Biochemist: The target is the YfcL protein from Neptunomonas, possibly just one domain: MPKTNGDTLYNWLLQQELQGDDDRRFYSSYLLGHVSLALADTEELPEQFIERLNQGLNDAIPDDKLSEKDIEGIHALLAEGLK

The starting binder is a nanobody: QVQLQESGGGLVQAGGSLRLSCAASGSDISIIARGWYRQAPGKQRELVAHSSRSIPPVYADSVKGRFTISRDNAKNTVYLQMNSLKPEDTAVYYCNALLRDSDGDRYHYWGQGTQVTVSS

A model of the two together, with the target as the first chain:
């Protein structure tokens, strides 16, 4: 089956979760839950994956009480994974 | 520090069921998220199930409808109920935890893994 950008991102994040410093491993593990949800939510409309992922993150991050540095780190890692 | 201990693995016939447990030991921590992962020989580790307060539970496509993640907060334990098991589910299963301590520091811990073997 063809892979989507979301599937590629998912697999890349799995690798990051095994590597790097504590921040990188934490951010990648946090993102994996959200990426998985966005993939499930956009199964029939894969072009909406990025928008749905960002919506989910924006909704959840305040509830998880992540710092501004953490928010920046999560988004930086996400941008890296989408290249 | 925090330690995660998996239990409940073993050998089971195809079609059978197992319940995995992952107990977190430690004090003064806040759990952000818990997950179950698995790795079969020669394969990449994959996320099987994810549980957090901020999003609904999420499952790998290969286990949807068969596996259920749940939590017992009083025991700091997450469970994976595995039904309708298939030989393809054979793997070492790992739990993880994303935490904040009372100082606001963040941590990511893994358990040591438990073997699940599904025979035909």
């Amino acid at each position: 089956m063809p892979k989507t950008n979301g599937d590629t991102l998912y697999n890349w994040l799995l690798q990051q979760e095994l590597q790097g410093d504590d921040d990188r491993r934490f951010y990648s593990s946090y993102l994996l839950g959200h990426v998985s949800l966005a993939l499930a939510d956009t199964e029939e409309l894969p072009e909406q994956f990025i928008e749905r992922l960002n919506q989910g993150l924006n909704d959840a991050i305040p509830d998880d009480k992540l710092s501004e540095k953490d928010i920046e780190g999560i988004h930086a890692l996400l941008a890296e994974g989408l290249k | 520090q925090v330690q995660l201990q998996e239990s409940g693995g073993g050998l089971v016939q195809a079609g059978g069921s197992l319940r995995l447990s992952c107990a977190a030991s430690g004090s003064d921590i806040s759990i952000i998220a818990r997950g179950w992962y698995r790795q079969a020989p020669g394969k990449q580790r994959e996320l099987v199930a994810h549980s957090s307060r901020s999003i609904p539970p999420v499952y790998a496509d290969s286990v949807k409808g068969r596996f259920t993640i749940s939590r017992d907060n009083a025991k700091n334990t997450v469970y994976l109920q595995m039904n309708s098991l298939k030989p393809e589910d054979t793997a070492v299963y790992y739990c993880n935890a994303l935490l904040r301590d009372s100082d606001g520091d963040r941590y990511h811990y893994w358990g040591q893994g438990t073997q699940v073997t599904v025979s035909s």

Where do they meet?

Structural biologist: On a mostly helical face. The target's F26, Y30, L32 and L37 offer hydrophobic surface, flanked by acidic E17, D23, D64 and D70. All three CDRs and part of the framework make contact. Numbering is sequential along each chain, with no antibody scheme. The structures and each substitution's effects are inferred from computer predictions, not measured.

Biochemist: In CDR3, R106 forms salt bridges with the target's D23 and D70 and lies against F26 and Y27. Can R106K out-bind the starting design?

Structural biologist: Yes, it is predicted to, and it becomes the template. Lysine keeps all those partners, while binder R45 and H108 gain hydrogen bonds to the target's backbone and binder Y37 reaches L32. The slimmer cation may let the interface settle closer.

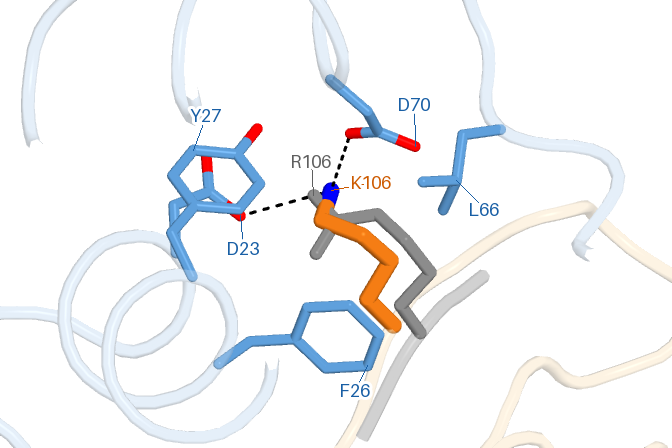
R106K, with the old side chain gray, the new one orange and target residues D23, F26, Y27, L66 and D70 blue. Throughout, dashed lines are the polar contacts of just the one model drawn; only those that persist from model to model count as bonds in the text.

Biochemist: S54 in CDR2 touches the target's A60 and hydrogen-bonds to D64. Is S54D likely to make the binder stickier?

Structural biologist: No, likely far less sticky. No reliable complex emerges. A carboxylate would probably be repelled by the target's D63 and D64.

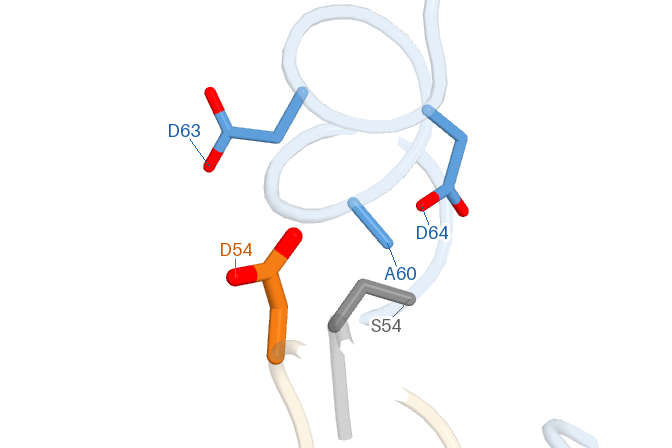
S54D with target A60, D63 and D64.

Biochemist: What verdict would you give S54R, at that same serine?

Structural biologist: Unfavourable; predicted binding drops steeply, again without a dependable placement. Since both charges fare badly, I suspect this spot needs something small and neutral.

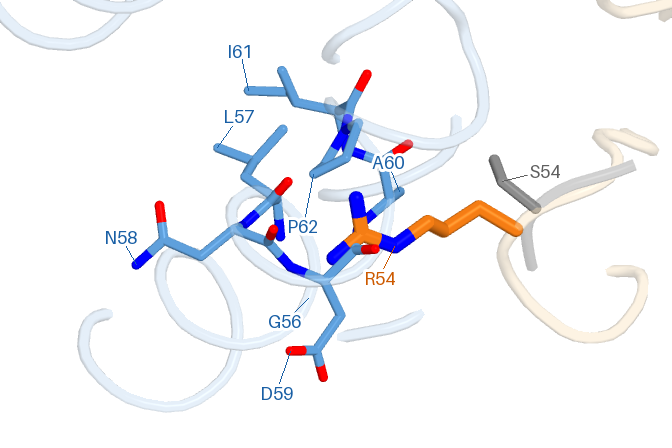
S54R laid onto the template's pose, with target residues G56 through P62.

Biochemist: H50, also in CDR2, rests on the target's G33. Is H50N a good idea or a bad one?

Structural biologist: A bad one; expected affinity falls sharply, and the binder's position becomes uncertain. Glycine leaves an exposed patch of helix that a flat ring may cover better than a short amide.

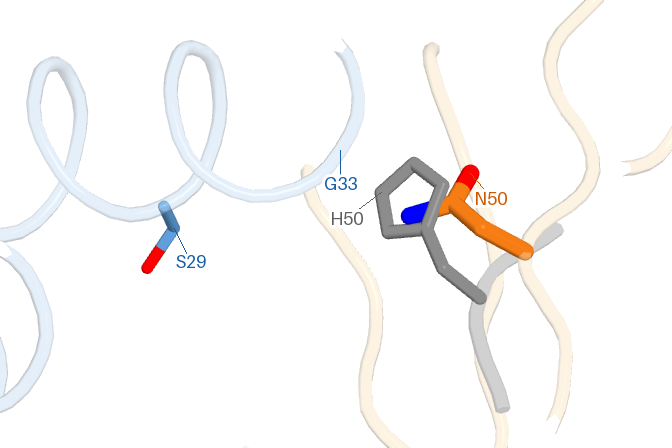
H50N with target S29 and G33.

Biochemist: CDR2's I55 lies over the target's G33, H34 and L37. Can I55D beat the template?

Structural biologist: No, it falls far short in the prediction, with no trustworthy docking. Pressing a charge against leucine probably costs hydration with nothing in return.

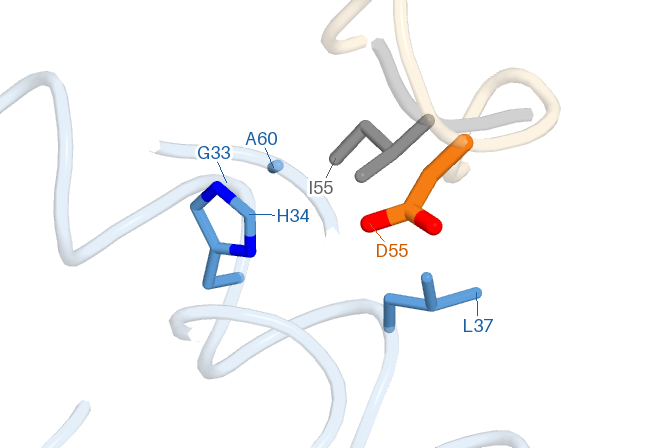
I55D laid onto the template's pose, with target G33, H34, L37 and A60.

Biochemist: S30 in CDR1 has no steady target contact. Would S30Y make the binder stickier?

Structural biologist: Yes, likely stickier, so the template is now R106K/S30Y. The tyrosine reaches the target's K65, plausibly adding contact surface that serine is too short to supply.

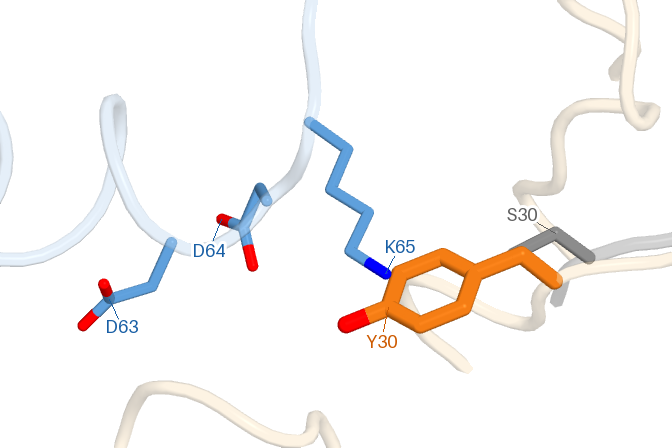
S30Y with target D63, D64 and K65.

Biochemist: Back to the binder's histidine over target G33: your verdict on H50L?

Structural biologist: Unfavourable; computed binding goes down. Leucine still touches G33, but binder Y37 loses the target's L14. With both polar and greasy replacements losing, histidine's shape may be what matters.

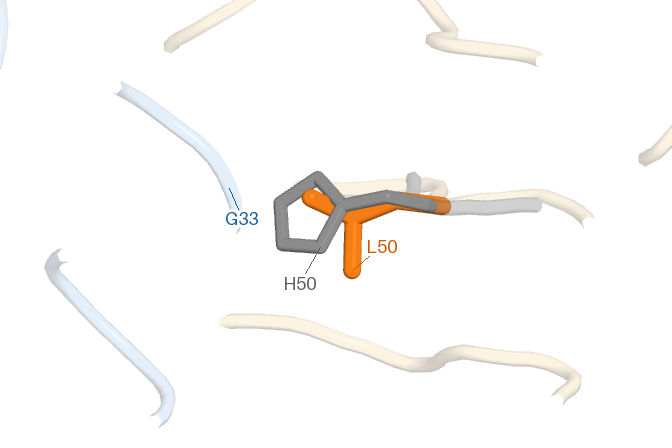
H50L with target G33.

Biochemist: In CDR3, N96 hydrogen-bonds to the target's S29, and L98 nestles against its F26, S29 and Y30. Good idea or bad, N96H/L98N?

Structural biologist: Bad; modelled affinity drops a long way. Both new residues hydrogen-bond to S29, and N98 also bonds to F26's backbone. But contact with target Y30 goes, binder H108 loses F26 and binder L47 loses L32. Polar bonds may poorly replace hydrophobic packing here, though neither substitution is isolated.

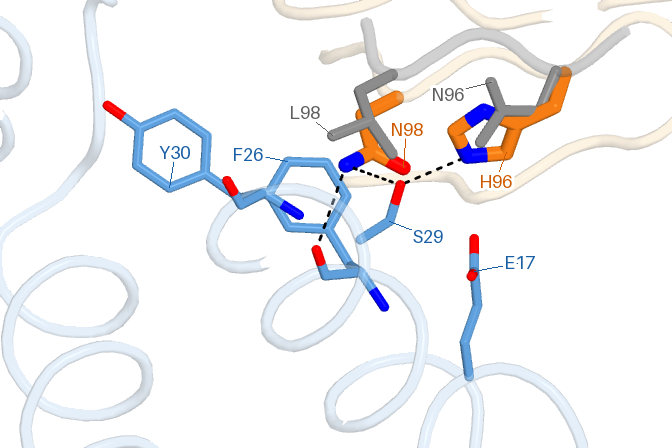
N96H/L98N with target E17, F26, S29 and Y30.

Biochemist: CDR3's R100 leans on the target's K65 and hydrogen-bonds to its backbone. Can R100S out-bind the template?

Structural biologist: No, the prediction is a tie, and the template stays. Serine only grazes K65, so arginine's contacts apparently add little overall.

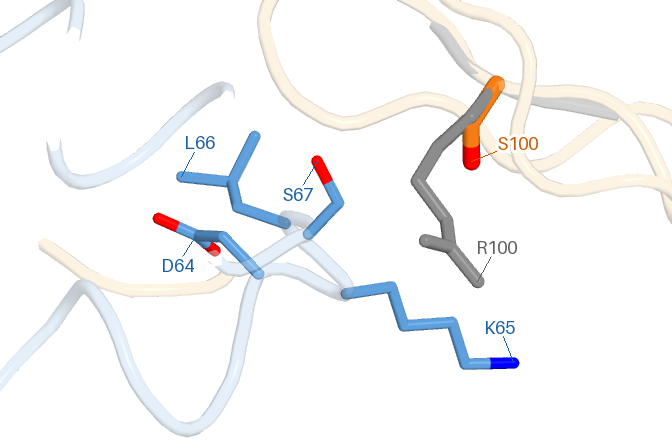
R100S with target D64, K65, L66 and S67.

Biochemist: H108 in CDR3 touches the target's E17 and F26 and hydrogen-bonds to R25's backbone. Is H108L likely to be stickier?

Structural biologist: Yes, it is expected to be, and it joins the template. Leucine sits against the target's R25 and S29, and binder I32 gains contact with F26. The bond to R25 disappears, as does binder N96's to S29, so nonpolar fit may count for more here.

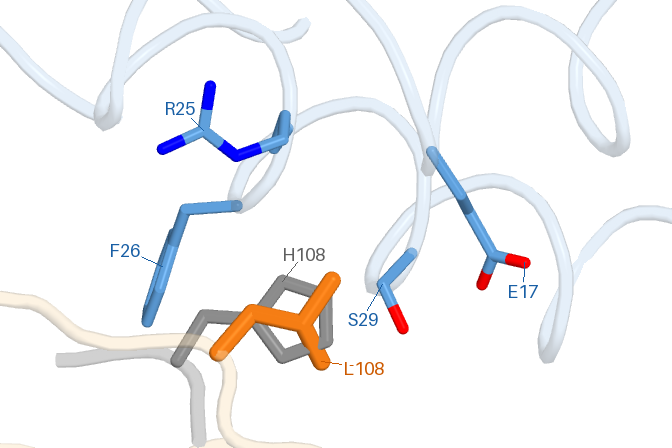
H108L with target E17, R25, F26 and S29.

Biochemist: D105, in the same loop, makes no lasting target contact. What is the verdict on D105N?

Structural biologist: Neutral; predicted binding is flat, so aspartate stays. Asparagine finds no partner either, and the charge is presumably too distant to matter.

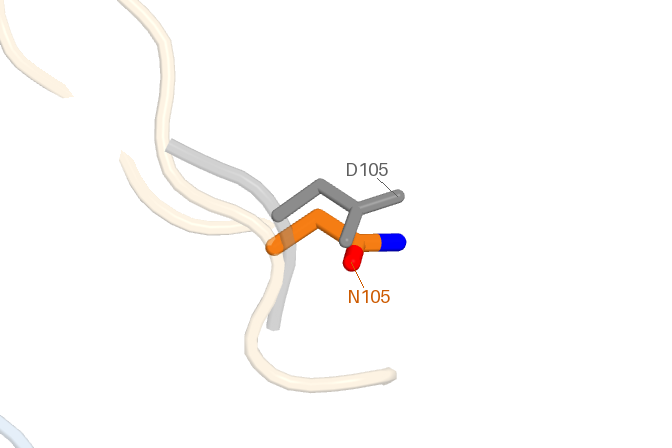
D105N, with no target residue close enough to draw.

Biochemist: Binder I55 covers the target's G33, H34 and L37, and binder R100 holds K65. Is I55L/R100V a good idea?

Structural biologist: It is; predicted affinity rises, and both enter the template. L55 keeps H34 and L37, while V100 merely brushes D64, K65 and L66. Binder Y30 gains the target's D64, L108 gains F26 and N96 regains its bond to S29. Meanwhile binder I32 loses F26, and S54 its bond to D64. The loops seem to resettle, but neither substitution can take the credit alone.

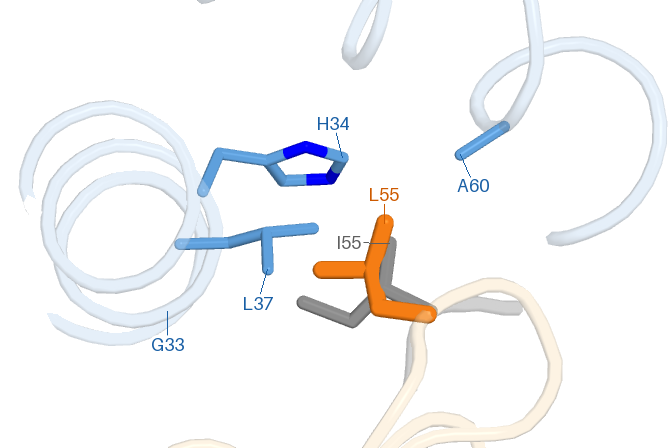
I55L with target G33, H34, L37 and A60.

Biochemist: CDR1's I32 touches the target's Y30, D64 and L66, and binder L98 its F26, S29 and Y30. Can I32Y/L98V outdo the template?

Structural biologist: No, it is predicted to fall far short, with no credible bound arrangement. Tyrosine may crowd the site, or valine may leave a gap; the pair cannot tell us which.

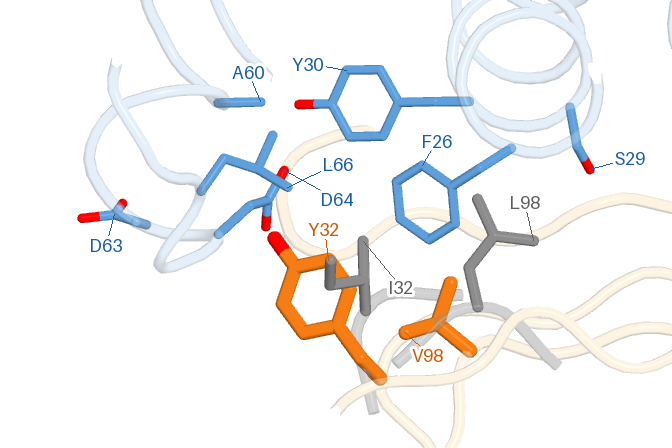
I32Y/L98V laid onto the template's pose, with target residues including F26, Y30, D64 and L66.

Biochemist: Binder L55 contacts the target's H34 and L37, while CDR3's Y107 just skims F26. Would L55P/Y107H be stickier?

Structural biologist: No, likely unchanged, so neither is kept. Proline holds only L37, and histidine still skims F26. Binder Q44 loses its hydrogen bond to N11, S54 loses A60 and P56 loses L37. The contacts don't explain why those losses cost so little.

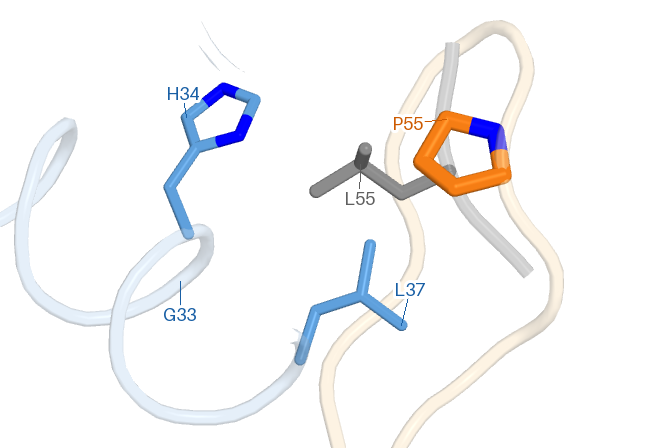
L55P with target G33, H34 and L37.

Biochemist: And your verdict on Y107N alone, replacing that tyrosine at the edge of target F26?

Structural biologist: Neutral; modelled binding is level, and tyrosine stays. Asparagine makes the same glancing contact, suggesting the ring contributes little.

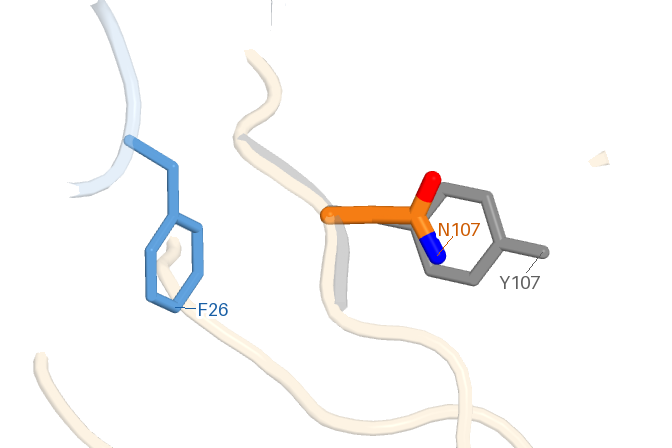
Y107N with target F26.

Biochemist: Good idea or bad, Y107S at the same spot?

Structural biologist: Neither, really; expected binding holds steady, and the template stands. Serine also hardly reaches the target's F26, so this position seems peripheral.

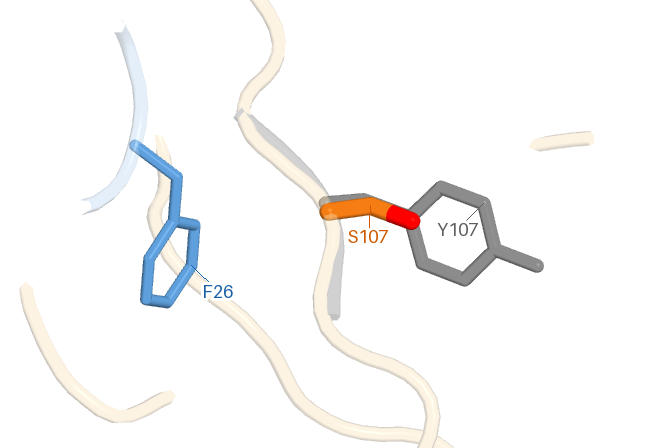
Y107S with target F26.

Biochemist: Which design comes out on top?

Structural biologist: S30Y/I55L/R100V/R106K/H108L, predicted to bind far better than the start, with a confidently modelled interface: QVQLQESGGGLVQAGGSLRLSCAASGSDIYIIARGWYRQAPGKQRELVAHSSRSLPPVYADSVKGRFTISRDNAKNTVYLQMNSLKPEDTAVYYCNALLVDSDGDKYLYWGQGTQVTVSS

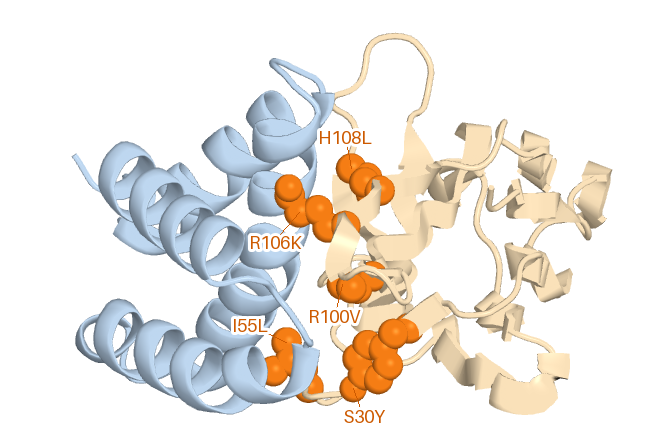
The final complex, with the target pale blue, the binder pale orange and side chains that differ from the start as orange spheres.

Biochemist: So what does this target want from a binder?

Structural biologist: The predictions favor hydrophobic cover for its helices, with polar partners around the edges. That means leucines at binder 98 and 108 around the target's F26 and S29, and isoleucine at 32 against its Y30, D64 and L66, though 32 and 98 are changed only in paired substitutions. They favor lysine at 106 for the target's D23 and D70, tyrosine at 30 by its D64 and K65, histidine at 50 over G33, a small serine at 54 by A60 and a nonpolar residue at 55 on L37.

Framework Y37, R45, L47 and W110 cover the target's Y10, L14, E17, L18 and L32, but no variant probes them. Binder positions 100, 105 and 107 look tolerant. The predictions argue against either charge at 54, aspartate at 55, swapping histidine 50 for asparagine or leucine, and trading the packing around the target's F26 and Y30 for extra hydrogen bonds.